A tyrosine on a helical stretch of a Bacillota polyketide cyclase stands out at the site where this nanobody is modelled, with phenylalanines, a proline and an isoleucine nearby. All structures and binding outcomes here are computed, not measured.

Target: MVSVSTFAEFDCDIKYVWQAVTSLTDYSWRSGIKNIIIGKDNKQFDEHTKDGFVTHFKITKFKPYDFYEFDMENDNLTGRWKGKFIFSGGRTFVEFTEEASAKKFYIKPFLKAYLKSQQKIYIADLKKKLEKYSHRRNKK

Starting nanobody: QVQLVESGGGLVQPGGRLRLSCAASGFTDDDYAIQWYRQSPGTERELVAAIIISSGRMDYGDSVKGRFTISRDNAKTTVYLEMNSLKPEDTATYYCSAFASMRRYWGRGTQVTVSS

This is the structural model for those sequences.
């Protein structure tokens, strides 16, 4: 079991951060994602990467503008992702935590560095996505 | 670019032995793992043995424990699978696989046939 967390701050309204993170249809801003296939009742979805990996997700908690949680599973790992969202002082703060276990012993040495790298890429992509909603550009 | 070349397969009688080799090259990663998988027609690939190159940590599938040994040379460029006490059910195509940075690479495979 490895756990990685990241904190980030966005100069925009929480609704834009929440919508970007939780949307299952607006994902073109994410590096490496080919498509997302939505399952029954919108509580399950599969991410297909450009590398050919498929990861299965199940939403376990959905509290708008507050908390988002899902389980994940693919050939290499099982895990859980948690997002906490707070709006304060005109800015949105997030804490994203990912906990994962390797399915095979030879995967374990590579898992933590991989998760840290993926979180870094995700945050960078998200910041680019949300630049147009910064207080300098105000929503319309 | 990662290259994996298997050799050492062949025909052997039950109870015999073989040594497979996997020549691995083209890695830019500081560490990687090598696995042997096997597959008979109509089945999924089965993990046989794996080794983490930097640490030398290894493990085996239950059906081959005590009979097969994975090892590496001093240069860490070749990984071996020593197969002893071979049984007809060990007949398969044996594939070398590499795992680095959460990516997987496959060799072409080498045939092992255990038959009277």
């Amino acid at each position: 079991m490895v756990s990685v967390s990241t904190f980030a701050e966005f100069d925009c309204d929480i609704k834009y951060v929440w919508q970007a993170v939780t949307s299952l249809t607006d994902y073109s801003w994410r590096s490496g994602i080919k498509n997302i296939i939505i399952g029954k009742d919108n509580k399950q979805f599969d991410e297909h990467t450009k590398d050919g990996f498929v990861t299965h997700f199940k939403i376990t908690k959905f509290k708008p503008y507050d908390f988002y949680e899902f389980d994940m599973e693919n050939d290499n790992l099982t895990g859980r992702w948690k997002g906490k969202f707070i709006f304060s002082g005109g800015r949105t703060f997030v804490e994203f935590t990912e906990e994962a276990s390797a399915k095979k012993f030879y995967i374990k040495p590579f898992l933590k560095a991989y998760l840290k790298s993926q979180q870094k890429i995700y945050i960078a992509d998200l910041k680019k996505k949300l630049e147009k909603y910064s207080h300098r550009r105000n929503k319309k | 670019q990662v290259q994996l070349v298997e050799s050492g397969g062949g025909l052997v009688q039950p109870g015999g032995r073989l040594r497979l080799s996997c020549a691995a090259s083209g890695f830019t990663d500081d560490d990687y793992a090598i696995q042997w998988y096997r597959q008979s027609p109509g089945t999924e690939r089965e993990l046989v043995a794996a080794i983490i190159i930097s640490s030398g940590r290894m493990d085996y599938g239950d059906s081959v424990k005590g009979r097969f040994t994975i090892s590496r040379d001093n240069a860490k460029t070749t990984v071996y699978l020593e197969m002893n006490s071979l049984k007809p059910e060990d007949t398969a195509t044996y594939y070398c696989s590499a795992f680095a940075s959460m990516r997987r690479y496959w060799g072409r495979g080498t045939q092992v046939t255990v038959s009277s």

Numbering is sequential along each chain, not by an antibody scheme. The target's Tyr106 lies against binder residues from all three CDRs and the framework, and hydrogen-bonds to the binder's Tyr37 and Arg104. CDR2 covers the target's Phe105, while CDR3 reaches Ile107, Phe110, Leu111 and Tyr114. Each round mutates the template, the best binder so far.

Round 1, D59Y, gives a predicted loss. This CDR2 position touches the target's Phe105 with either side chain, so the ring finds no new partner, and the binder's Ala50 loses the target's Tyr106. The extra bulk may disturb how CDR2 sits.

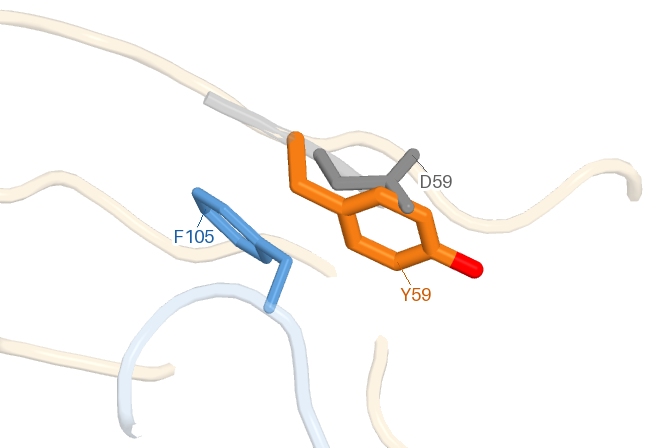
D59Y beside the target's Phe105, with the old side chain gray, the new one orange and target residues blue. Dashes in these pictures mark polar contacts in a single prediction; the text goes by what most predictions agree on, which may be fewer bonds.

Round 2, M102F, gives a predicted gain. In CDR3, methionine meets the target's Asn76, Ile107, Phe110, Leu111 and Tyr114; phenylalanine keeps these and adds Leu77. A flat, rigid ring probably fills this largely hydrophobic pocket better. M102F enters the template.

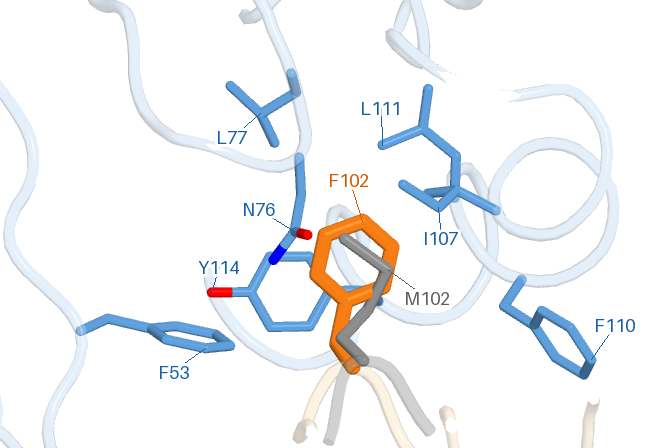
M102F among the target's Asn76, Leu77, Ile107, Phe110, Leu111 and Tyr114.

In round 3, A33I + F102W makes a far poorer predicted binder. No reliable pose emerges. Isoleucine could crowd the target's Tyr106, which the CDR1 alanine touches, or tryptophan could overfill the pocket; the pair leaves this unresolved.

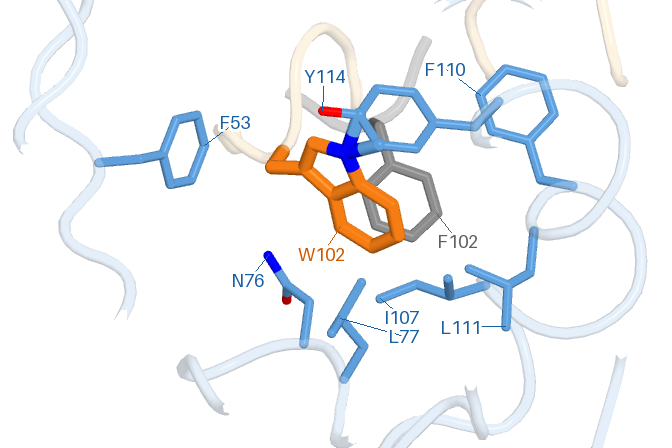
F102W with the target's Leu77, Phe110, Tyr114 and their neighbours.

With D59N + F102L in round 4, predicted affinity is much lower. The model cannot place this binder with confidence. Asparagine removes a charge beside the target's Phe105 and leucine offers the pocket less surface, but neither effect is isolated.

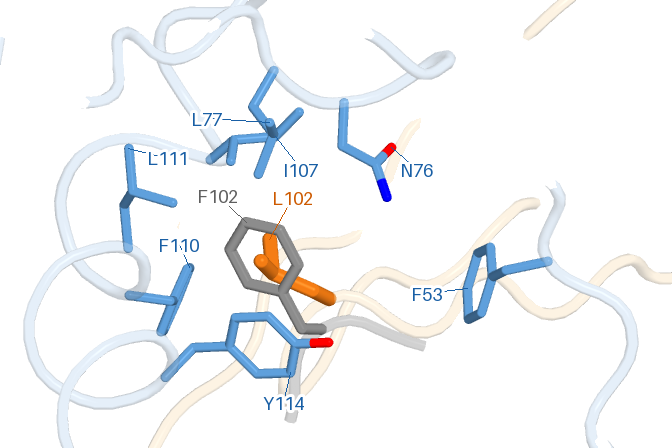
F102L near the target's Leu77, Ile107, Phe110 and Tyr114.

Round 5, F102V, is predicted to be strongly deleterious. The pose shifts, and Val102 gives up the pocket for a backbone hydrogen bond to the target's Gln118. The binder's Phe99 trades the target's Asn76 and Tyr106 for Tyr114, and its Arg104 loses a hydrogen bond to Asn76. New contacts form with the target's Phe53 and the backbone of Tyr114, yet do not compensate. Valine seems too short to anchor CDR3.

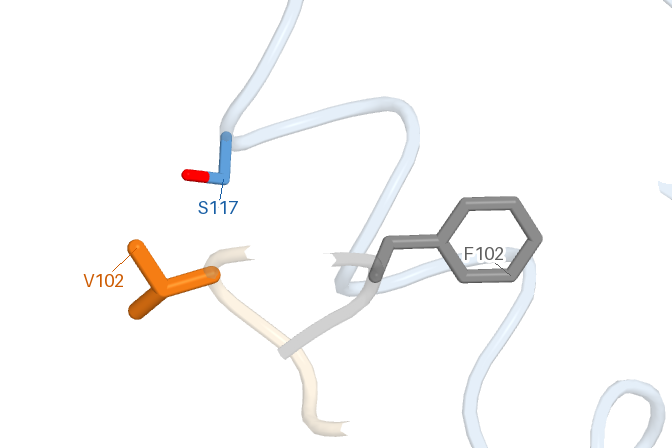
F102V near the target's Ser117, with the old binder laid onto the new pose.

In round 6, Q35L + A50V, the modelled interaction gets weaker. Both positions still touch the target's Tyr106, and position 50 keeps Phe105. However, the binder's Ala33 loses Tyr106 and its Leu47 loses the target's Lys104. Branched hydrophobic groups may fit poorly in this close-set region.

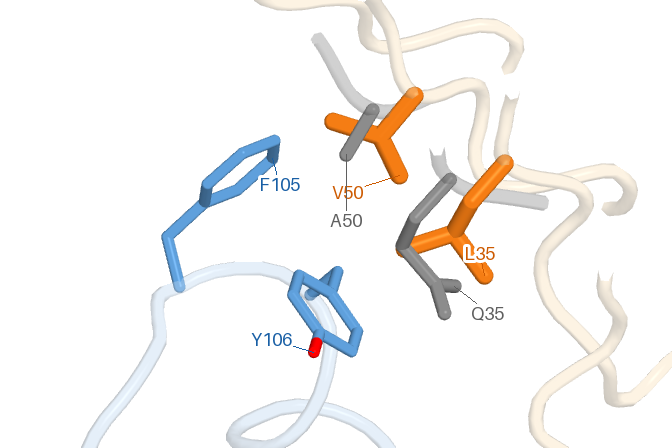
Q35L + A50V around the target's Phe105 and Tyr106.

Round 7, F102M + R104D, brings a large predicted loss. Methionine makes a backbone hydrogen bond to the target's Asn76 but misses Leu77, Phe110 and Leu111. Asp104, also in CDR3, keeps arginine's bond to Asn76 and loses Tyr106. The binder's Arg103 gains the target's Asp51 and Phe53, while its Leu47 and Ile52 lose Lys104 and Phe105, respectively. Undoing round 2 probably explains part of the drop.

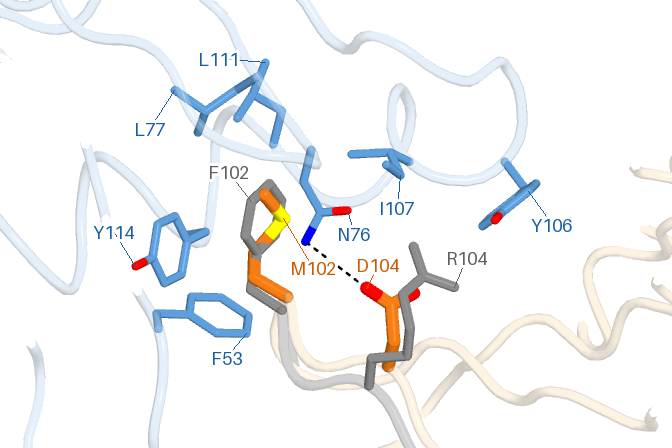
F102M + R104D with the target's Asn76, Tyr106, Ile107 and Tyr114.

I52F + D59I, in round 8, lowers predicted affinity sharply. The binder's position becomes uncertain. Both original CDR2 residues touch the target's Phe105, and Ile52 also meets Tyr106 and Pro109. Added bulk or the lost charge could be responsible.

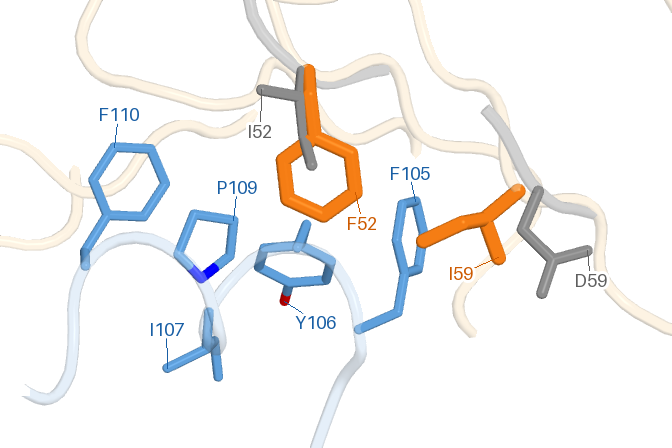
I52F + D59I near the target's Phe105, Tyr106 and Pro109, with the variant laid onto the earlier pose.

Round 9, D31N, is predicted to be neutral. The CDR1 aspartate rests against the target's Phe110, whereas asparagine only grazes it. Neither the negative charge nor this contact appears to matter much, and the template keeps aspartate.

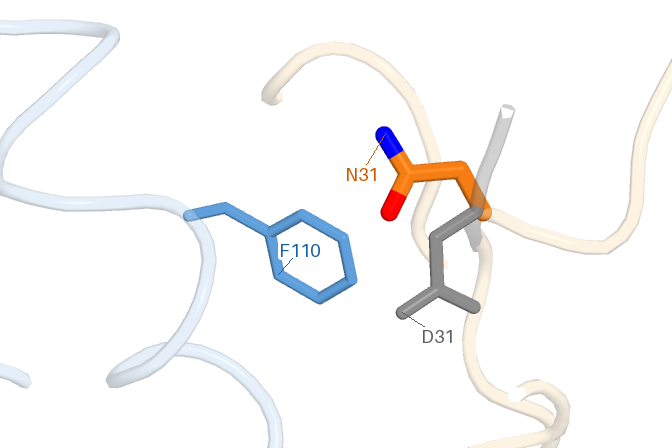
D31N beside the target's Phe110.

For F102Y in round 10, the modelled interaction gets much weaker. Tyrosine retains most of the pocket but loses the target's Leu77, and the binder's Arg104 no longer bonds to Asn76. The added hydroxyl probably suits this nonpolar space poorly and displaces the ring.

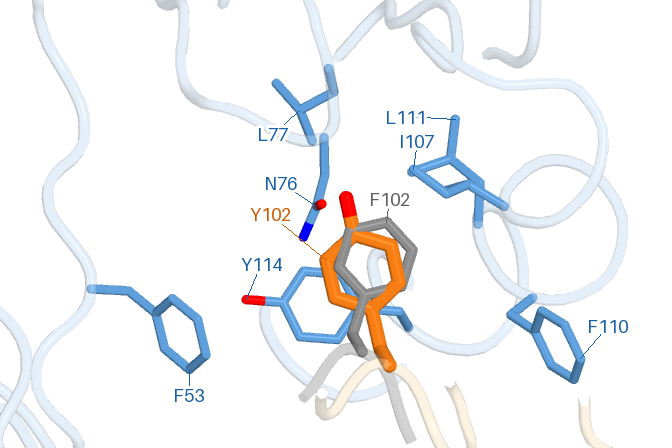
F102Y among the target's Asn76, Leu77, Phe110 and Tyr114.

Round 11, Y32F + F102L, yields a much poorer predicted binder. No dependable pose is found. Tyr32 in CDR1 only brushes the target's Phe110 in the template. Leucine at 102 is shared with round 4, making it the likelier cause, though it is never tested alone.

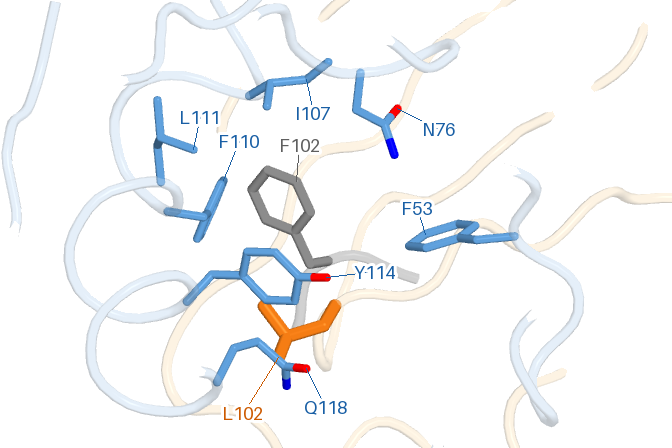
F102L near the target's Ile107, Phe110 and Tyr114, with the variant laid onto the earlier pose.

In round 12, D31K + A100F is predicted to be beneficial. Lysine touches the target's Phe110 as aspartate did, CDR3 position 100 has no stable target contact before or after, and the binder's Leu47 loses the target's Lys104. The contacts do not explain the gain. Both mutations are carried forward.

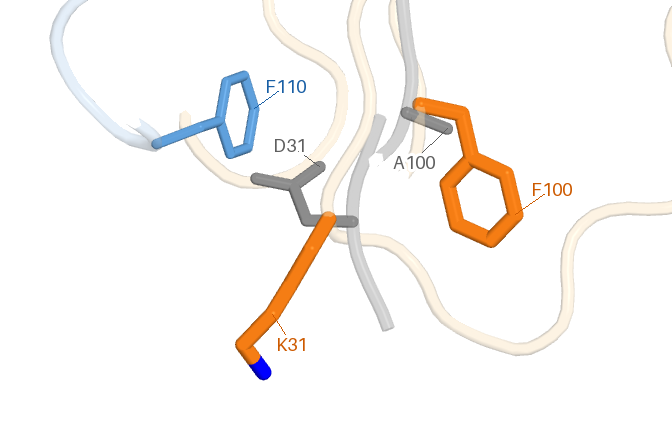
D31K + A100F, shown with the target's Phe110.

With I34M + I52V in round 13, predicted affinity is higher. Position 34 in CDR1 stays out of steady contact with the target. The shorter Val52 keeps the target's Tyr106 and Pro109 but releases Phe105, and the binder's Phe102 gains a backbone hydrogen bond to Asn76. The binder may seat slightly differently, although neither mutation can take the credit alone. Both join the template.

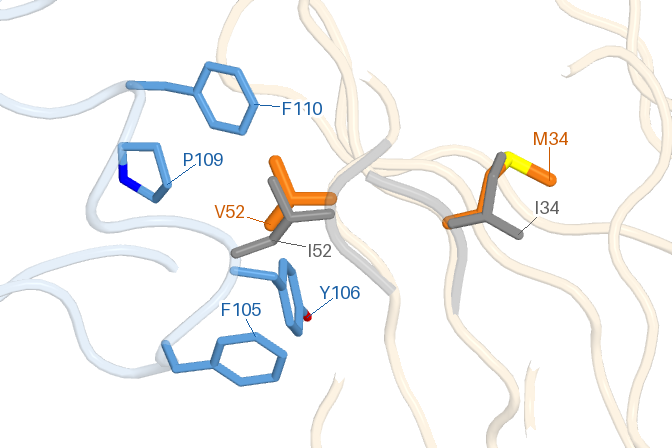
I34M + I52V, shown with the target's Phe105, Tyr106, Pro109 and Phe110.

Round 14, R103Y, makes a poorer predicted binder. In this template the CDR3 arginine forms a salt bridge with the target's Asp51 and lies against Phe53. Tyrosine preserves only the Phe53 contact, and the backbone bond from the binder's Phe102 to Asn76 disappears. The positive charge seems to help hold the loop.

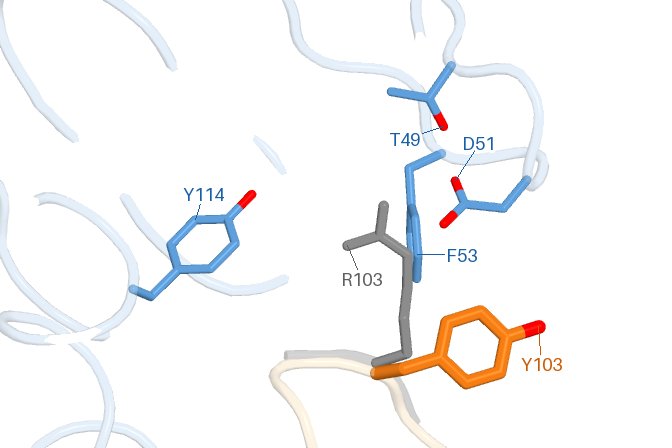
R103Y with the target's Thr49, Asp51, Phe53 and Tyr114.

R104N, in round 15, leaves predicted affinity about the same. Asparagine keeps the hydrogen bond to the target's Asn76 and drops the one to Tyr106, while the binder's Lys31 and Val52 pick up contact with Phe110. A neutral polar group appears adequate here. Arginine stays in the template.

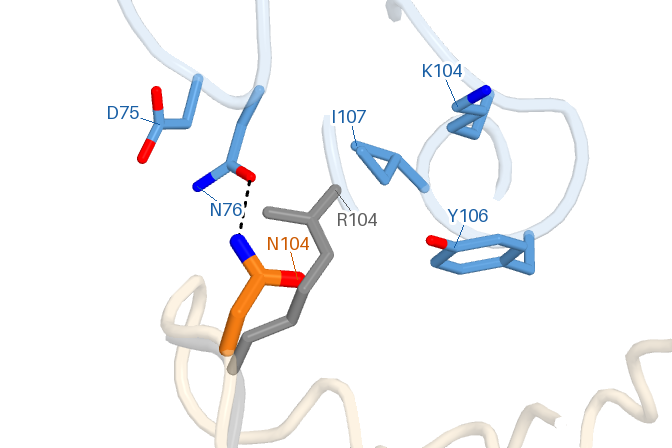
R104N with the target's Asp75, Asn76 and Tyr106.

Round 16, R103W + R104M, is predicted to be deleterious. Tryptophan touches the target's Asp51 and Phe53 but cannot form a salt bridge. Methionine lies against Tyr106 without either of arginine's hydrogen bonds. The binder's Phe102 again loses its backbone bond to Asn76, though Lys31 gains Phe110. As in round 14, nonpolar contact seems a poor substitute for polar pairing.

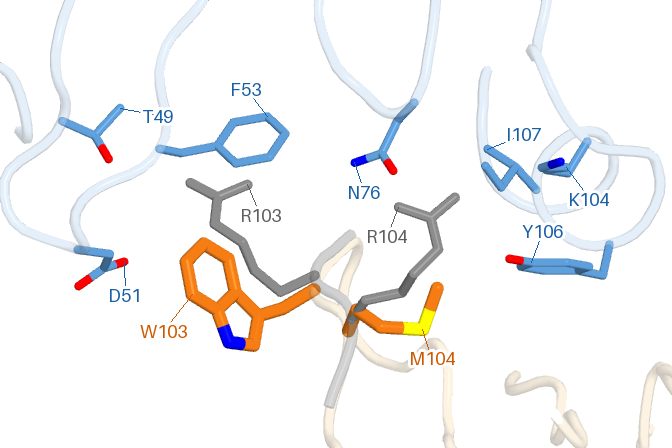
R103W + R104M with the target's Asp51, Phe53, Asn76 and Tyr106.

In round 17, A50L + F99I causes a steep predicted loss. The model settles on no trustworthy pose. Leucine may crowd the target's Phe105 and Tyr106, while isoleucine removes a CDR3 ring spanning Asn76, Tyr106, Ile107 and Phe110. Either could be to blame.

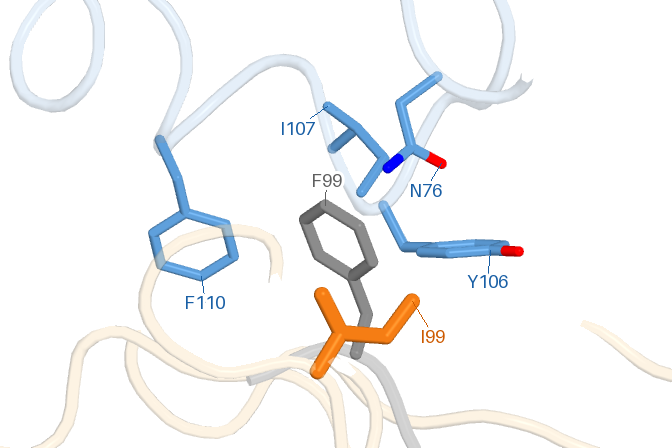
F99I with the target's Asn76, Tyr106, Ile107 and Phe110.

The best design is the template from round 13, carrying D31K + I34M + I52V + A100F + M102F. It is a far better predicted binder than the start, and its interface is modelled with confidence.

Final nanobody: QVQLVESGGGLVQPGGRLRLSCAASGFTDDKYAMQWYRQSPGTERELVAAIVISSGRMDYGDSVKGRFTISRDNAKTTVYLEMNSLKPEDTATYYCSAFFSFRRYWGRGTQVTVSS

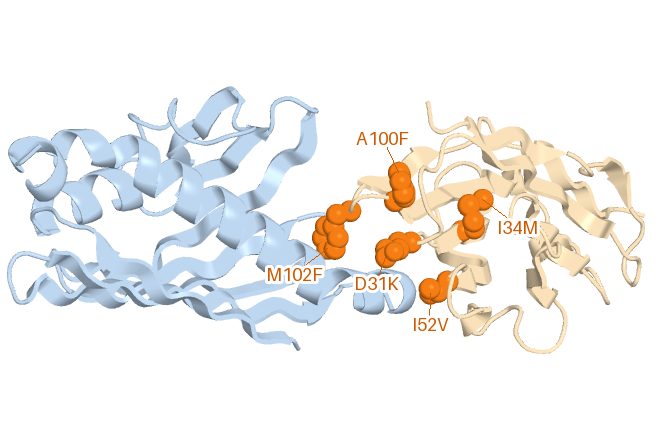
The final complex, with the target pale blue, the binder pale orange and side chains that differ from the start as orange spheres.

The predictions favor, most clearly, phenylalanine at binder position 102, in the pocket formed by the target's Asn76, Leu77, Ile107, Phe110, Leu111 and Tyr114. Methionine, valine and tyrosine do worse there, as do the pairs containing leucine or tryptophan. They also favor Arg103 opposite the target's Asp51, and appear to accept arginine or asparagine at 104 as a partner for Asn76.

Around the target's Phe105 and Tyr106, the favored binder keeps small alanines at 33 and 50, valine at 52, polar Gln35 and Asp59, the hydrogen bond from Tyr37 and the ring of Phe99. Much of this rests on paired mutations or on contacts alone, and Lys31, Met34 and Phe100 are supported only as members of pairs. The changes to avoid are added bulk around the target's Phe105 and Tyr106, a smaller or more polar side chain at binder position 102, and an uncharged aromatic in place of the binder's Arg103.